The target is a DUF3887 domain-containing protein from Streptomyces, with the sequence: MSHNGIARGGKRRLTRAVGTVALAVSALLPAQGSALAASQDDTIALQTLDDIVKGDYTAATAHFDATVRRQLPPDALKKAWRNYEAQFGDYRSHQNPKDVAFGQFTVVSVPLRMAHGPGEFRVSFDRAGAIAGLFFLKPGT

The starting nanobody, numbered sequentially rather than by an antibody scheme, is: QVQLQESGGGLVQAGGSLRLSCAVSGISVSTNNMYWYRQAPGKQRELVAIITAAGRIGYADSAKGRFTISRDNTKNTVYLQMDNLKPEDTAVYYCNATYLAQQYWGQGTQVTVSS

Computed backbone of the complex, before any changes:
Amino acid sequence: MSHNGIARGGKRRLTRAVGTVALAVSALLPAQGSALAASQDDTIALQTLDDIVKGDYTAATAHFDATVRRQLPPDALKKAWRNYEAQFGDYRSHQNPKDVAFGQFTVVSVPLRMAHGPGEFRVSFDRAGAIAGLFFLKPGT
Amino acid sequence: QVQLQESGGGLVQAGGSLRLSCAVSGISVSTNNMYWYRQAPGKQRELVAIITAAGRIGYADSAKGRFTISRDNTKNTVYLQMDNLKPEDTAVYYCNATYLAQQYWGQGTQVTVSS
Repeated sequence: MSHNGIARGGKRRLTRAVGTVALAVSALLPAQGSALAASQDDTIALQTLDDIVKGDYTAATAHFDATVRRQLPPDALKKAWRNYEAQFGDYRSHQNPKDVAFGQFTVVSVPLRMAHGPGEFRVSFDRAGAIAGLFFLKPGT
Repeated sequence: QVQLQESGGGLVQAGGSLRLSCAVSGISVSTNNMYWYRQAPGKQRELVAIITAAGRIGYADSAKGRFTISRDNTKNTVYLQMDNLKPEDTAVYYCNATYLAQQYWGQGTQVTVSS
């Protein structure tokens, strides 16, 4: 797991104070919940990509749901990634994730830079934060 | 070999309904995530609906409340029921599956909604 400020356990205190600029209002920050969920999905997607790139395919499957785990056990994930690199060249880097909500799922798209051109790592997350779908995509897909 | 074949498209008046079918061979719709996409003229292909192997379902905002994805595991077939159709639903509709982290596509079926 990438070490960072992902330790999310913060609570907001609700305070009403006259003459205080510190916003202790009941006006909650609904985006906090959404941002926390999206941030966790992005973190997991990038951790999964990093594990794949490092060749730690067992670690890469840690957040797979039952369906994806059955289809892509570590050996199958390794084969899928190697086939992708055979077509698009060695992995070089990635760009920032982009998230799209899709019903109960969050679809995280991670643009990739491969030796022979651009690629995409795309991951669908369910509400529990499990990986419900995973794709290595070619350009123009 | 994975093959997907869509059917059920056609011309329909606004407010009408169509049911699309996707016959699948080479993989099971019960153990693989299945998707419907569409591509309107001059636009990028967009995701319309998801049904996961576990049966969890998602829709694009434009489809929610009007479209219903379903499957029949015995027939190895995925459906898209489209109700209250609008001219902006005019597109080629594609069935899609993911297998071994790769996408597989059908040939598409044309849906045309007239005013």

All structures and outcomes here are computed predictions, not measurements.

Q: What do the binder swaps T52S and Y59K do? Thr52 in CDR2 rests against target Phe105, while Tyr59 grazes target Phe102 and Gly103.

A: Predicted binding is essentially unchanged, so the baseline stays. Ser52 still meets Phe105, and Lys59 remains peripheral. The binder loses backbone hydrogen bonds to target Gln104 and Phe136 but gains contacts with the target's C-terminus, which may compensate.

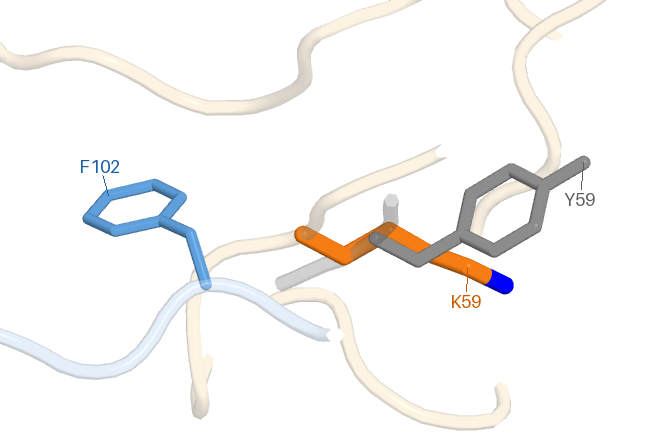
Y59K near target Phe102, with the old side chain gray, the new one orange and target residues blue. Here and below, any dashes link polar atoms that lie close in one sampled model; the text follows the consensus of the predictions, so the two can differ.

Q: How about A53L with G58Y, both in CDR2? Ala53 sits against target Thr67, and Gly58 lightly brushes target Phe102 and Phe105.

A: This design ranks far worse, with no reliable pose. Both swaps add considerable bulk close to the target, so crowding is plausible, though either could be responsible.

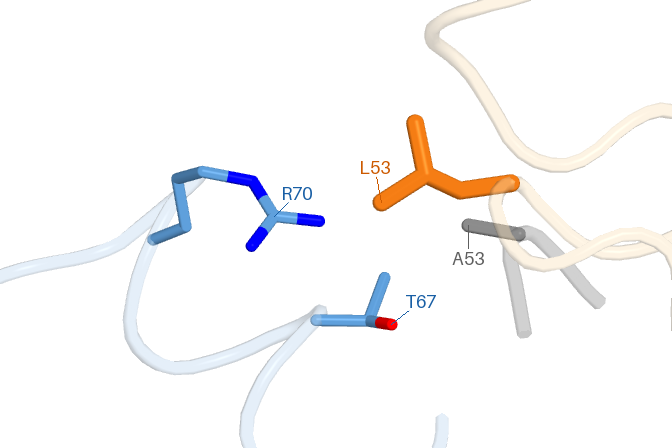
A53L beside target Thr67 and Arg70.

Q: What if T52Y joins L100I? Thr52 contacts target Phe105, and Leu100 in CDR3 skims target Gln71, Leu72 and Ala80.

A: Predicted binding is sharply reduced, and the binder cannot be placed confidently. A tyrosine ring may not fit where threonine and serine do, but Ile100 could also contribute.

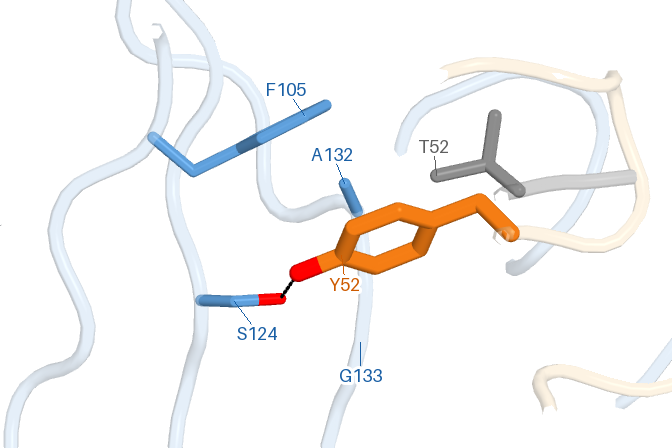
T52Y among target Phe105, Ser124, Ala132 and Gly133.

Q: In CDR1, Thr31 makes a backbone hydrogen bond to target Gln71, and Tyr35 leans on target Phe135. What happens with T31I and Y35E?

A: The pair ranks worse and leaves the pose uncertain. Trading an aromatic ring for a charge beside a hydrophobic phenylalanine is a likely cost, although neither swap is tested alone.

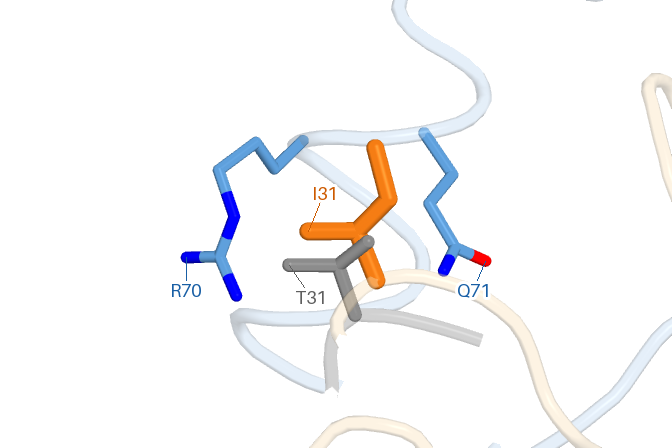
T31I near target Arg70 and Gln71.

Q: Thr98 in CDR3 also lies against target Phe135. How does T98A fare?

A: Predicted binding improves, making this the new baseline. Ala98 keeps the Phe135 contact, and a small nonpolar side chain probably suits the ring better than a branched one bearing a hydroxyl. The gain comes despite binder Arg56 losing its salt bridge to target Asp126, and binder Ile57 its backbone bond to target Gln104.

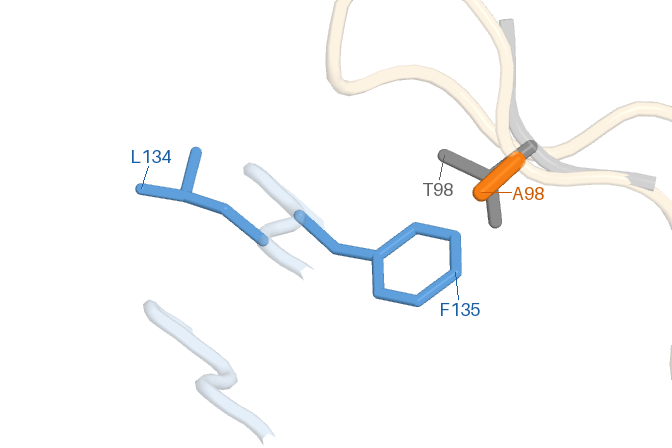
T98A next to target Leu134 and Phe135.

Q: With Ala98 in place, what comes of N33K and G58Y? Asn33 in CDR1 hydrogen-bonds to the backbone of target Ala132, and Gly58 just reaches target Phe102 and Phe105.

A: It ranks far worse, and no dependable pose emerges. A long, charged lysine may be unable to replace asparagine's short-range bond. Tyr58 is also suspect, appearing in both this poor design and an earlier one.

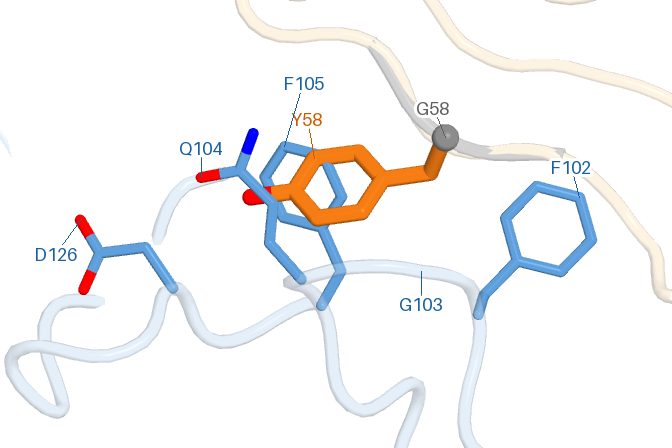
G58Y laid onto the earlier design's pose, near target Phe102, Gln104 and Phe105.

Q: And N32Y with L100K? Asn32 in CDR1 hydrogen-bonds to target Gln71, while Leu100 lightly touches target Gln71, Leu72 and Ala80.

A: Predicted binding falls steeply, with no trustworthy placement. Losing the asparagine's bond or bringing a charge toward a partly nonpolar patch could each explain it.

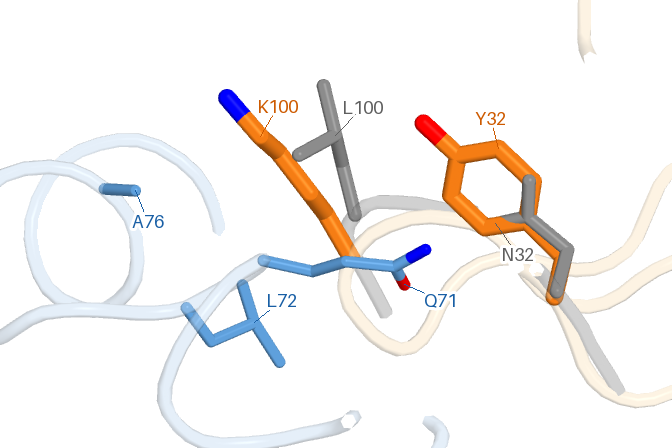
L100K and N32Y laid onto the earlier design's pose, near target Gln71, Leu72 and Ala76.

Q: Binder Ala98 touches target Phe135. What does A98L do?

A: The design ranks far worse. Leu98 still contacts Phe135, so the contact alone doesn't explain the drop. With alanine ahead of threonine and leucine well behind, space here appears tight.

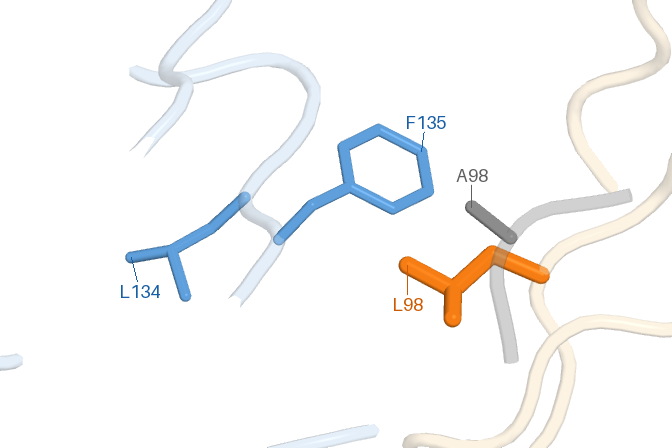
A98L beside target Leu134 and Phe135.

Q: In the baseline, Arg56 in CDR2 hydrogen-bonds to target Gln104 and lies along it and Phe105. What about R56H?

A: Predicted binding holds about steady, and the baseline is kept. His56 retains only the Phe105 contact, suggesting that the bond to Gln104 adds little.

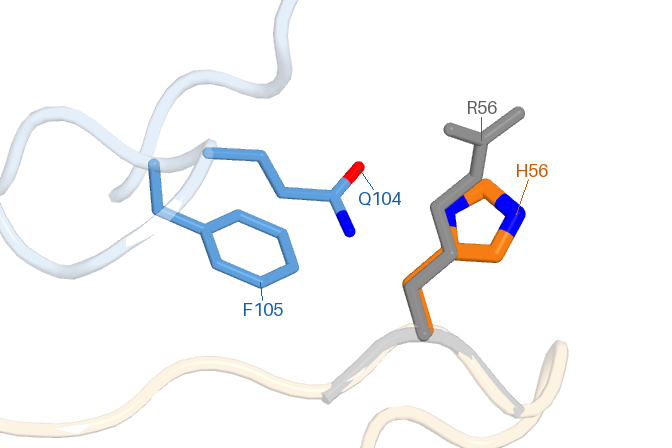
R56H near target Gln104 and Phe105.

Q: Ile50 in CDR2 nestles against target Phe102, and Leu100 grazes target Gln71, Leu72 and Ala80. How do I50F and L100Q compare?

A: Together they rank worse. Phe50 reaches both Phe102 and Phe105, Gln100 stays marginal, and binder Arg56 regains its salt bridge to target Asp126. These added contacts don't explain the decline; an oversized ring or the loss of leucine's nonpolar surface might.

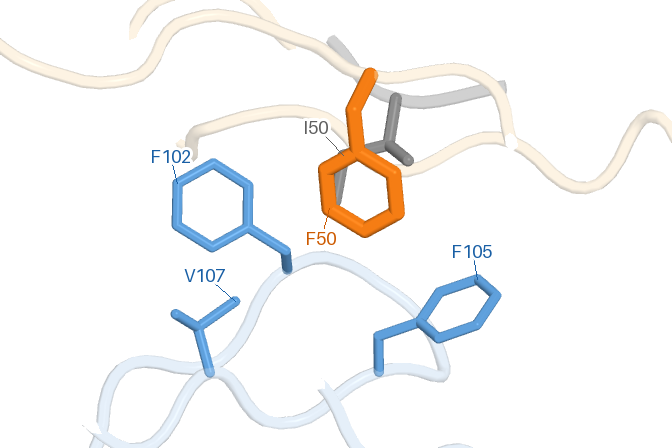
I50F among target Phe102, Phe105 and Val107.

Q: What about I50Y with R56I? Ile50 meets target Phe102, while Arg56 touches target Phe105 and hydrogen-bonds to Gln104.

A: Predicted binding is reduced. Tyr50 contacts both phenylalanines and bonds to Phe102's backbone, while Ile56 keeps its neighbours but cannot form arginine's hydrogen bond. Both designs with a ring at binder position 50 fall behind, hinting that isoleucine fits better, though each carries a second swap.

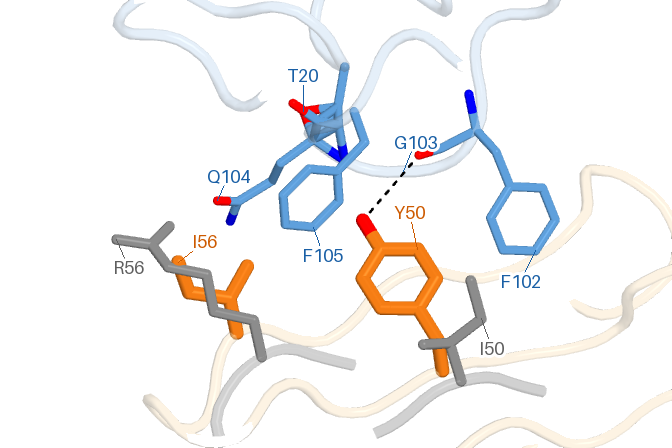
I50Y and R56I near target Phe102, Gly103, Gln104 and Phe105.

Q: What does A53L do alone, replacing the alanine that sits against target Thr67?

A: It ranks far worse. Leu53 still touches Thr67, but the target's helix probably leaves too little room for it. This swap could by itself account for the earlier drop with A53L and G58Y.

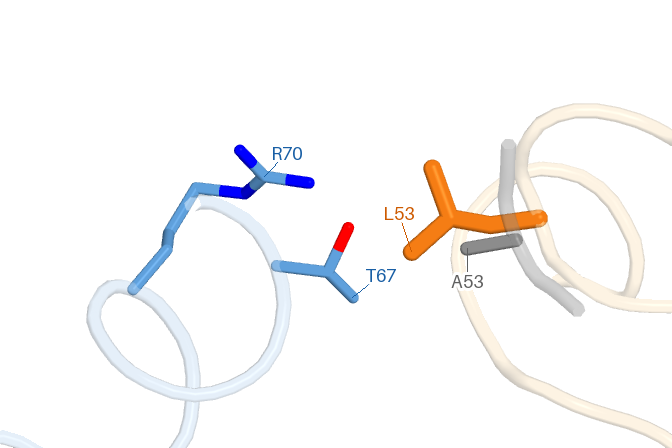
A53L alone, beside target Thr67 and Arg70.

Q: Now A53L comes with I57V. Ala53 contacts target Thr67, and Ile57 in CDR2 only brushes target Gln104 and Phe105. What follows?

A: Again predicted binding is greatly reduced, this time without a credible pose. Trimming residue 57 does not offset the leucine's apparent crowding.

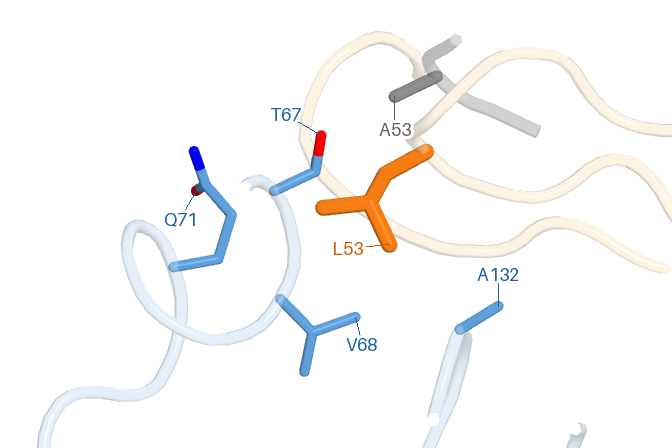
A53L among target Thr67, Val68, Gln71 and Ala132.

Q: How does A53G fare with Y99R? Ala53 lies against target Thr67, while Tyr99 in CDR3 has no consistent target contact.

A: This design ranks better and becomes the baseline. Gly53 hardly reaches Thr67, Arg99 finds no stable partner, and the pose shifts. Binder Ile57 regains its backbone bond to target Gln104, and binder Leu100 settles against target Ala76 and Lys79. Binder Asn32 loses its bond to target Gln71, and binder Arg56 its contact with target Phe105. Extra room near Thr67 may allow the move, which would fit the leucine results, but Arg99 could contribute.

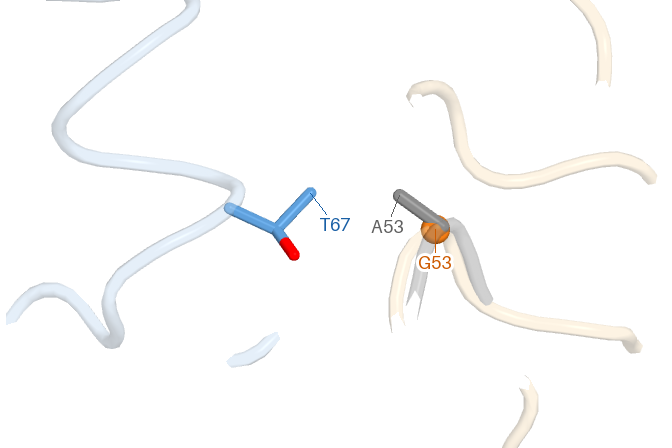
A53G near target Thr67, with the old binder laid onto the new pose.

Q: Building on Ala98, Gly53 and Arg99, what do A97S and Q103Y do in CDR3? Ala97 has no lasting target contact; binder Gln103 touches target Phe135 and Leu137 and hydrogen-bonds to Thr141.

A: Predicted binding is much reduced, and the pose moves. Tyr103 touches the same residues and hydrogen-bonds to target Arg122 instead of Thr141, while Ser97 stays out of contact. The contacts offer no clear explanation.

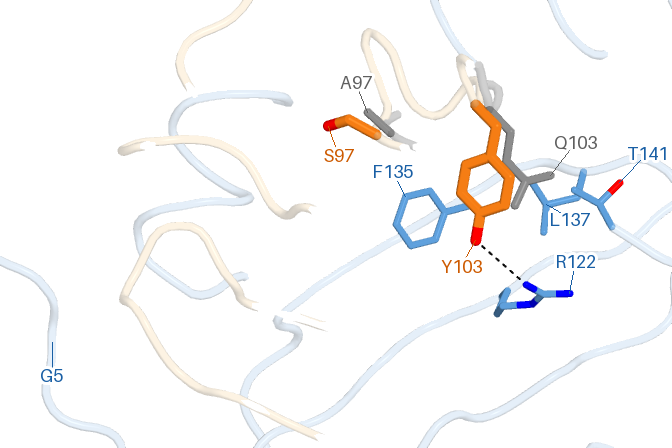
Q103Y and A97S, with target Arg122, Phe135, Leu137 and Thr141.

Q: What happens with S28T and G58A? Ser28 in CDR1 makes no regular target contact, and Gly58 only skims target Phe102 and Phe105.

A: The design ranks far better and takes over as the baseline. Ala58 now fits against both phenylalanines, while Thr28 remains uninvolved. As the pose shifts, binder Asn32 meets target Gln71, and binder Arg56 returns to target Phe105 as binder Ile50 leaves it. A methyl group plausibly fills a gap too small for tyrosine, although G58A is not tested alone.

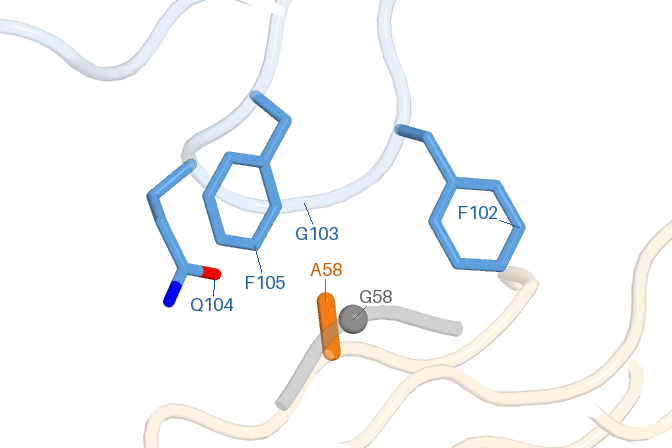
G58A beside target Phe102, Gly103, Gln104 and Phe105.

That design is the best overall, carrying S28T, A53G, G58A, T98A and Y99R. It ranks far better than the start and has a confidently predicted interface.

Its sequence is: QVQLQESGGGLVQAGGSLRLSCAVSGITVSTNNMYWYRQAPGKQRELVAIITGAGRIAYADSAKGRFTISRDNTKNTVYLQMDNLKPEDTAVYYCNAARLAQQYWGQGTQVTVSS

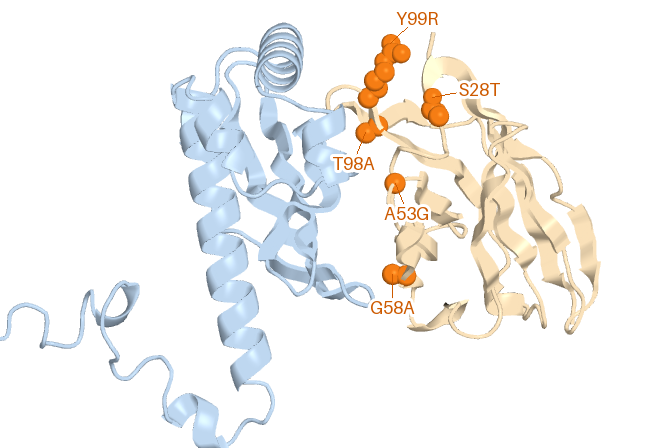
The final complex, with the target pale blue, the binder pale orange and side chains that differ from the start as orange spheres.

The predictions favor a close fit around the target's exposed phenylalanines. Target Phe102 and Phe105 are covered by mostly compact or aliphatic binder residues: Leu47, Ile50, Thr52, Ala58 and Ala60. Target Phe135 is met by binder Tyr35, Ala98, Ala101 and Gln103. Alanine is preferred at binder positions 58 and 98, and glycine at 53, facing target Thr67. Binder Leu100 adds nonpolar contact with the helix bearing target Ala76, Lys79 and Ala80.

Polar links complete the modelled interface. Binder Asn33 bonds to the backbone of target Ala132, and the backbones of binder Ile57 and Ala101 bond to target Gln104 and Phe136, respectively. Binder Arg56 forms salt bridges with target Asp65 and Asp126, though histidine is tolerated there in an earlier baseline.

Above all, the predictions argue against bulk in tight places, most clearly leucine at binder position 53 or 98. Aromatic swaps at 32, 50, 52, 58 and 103, and charges at 33, 35 and 100, also look unfavorable, but that evidence comes only from paired swaps.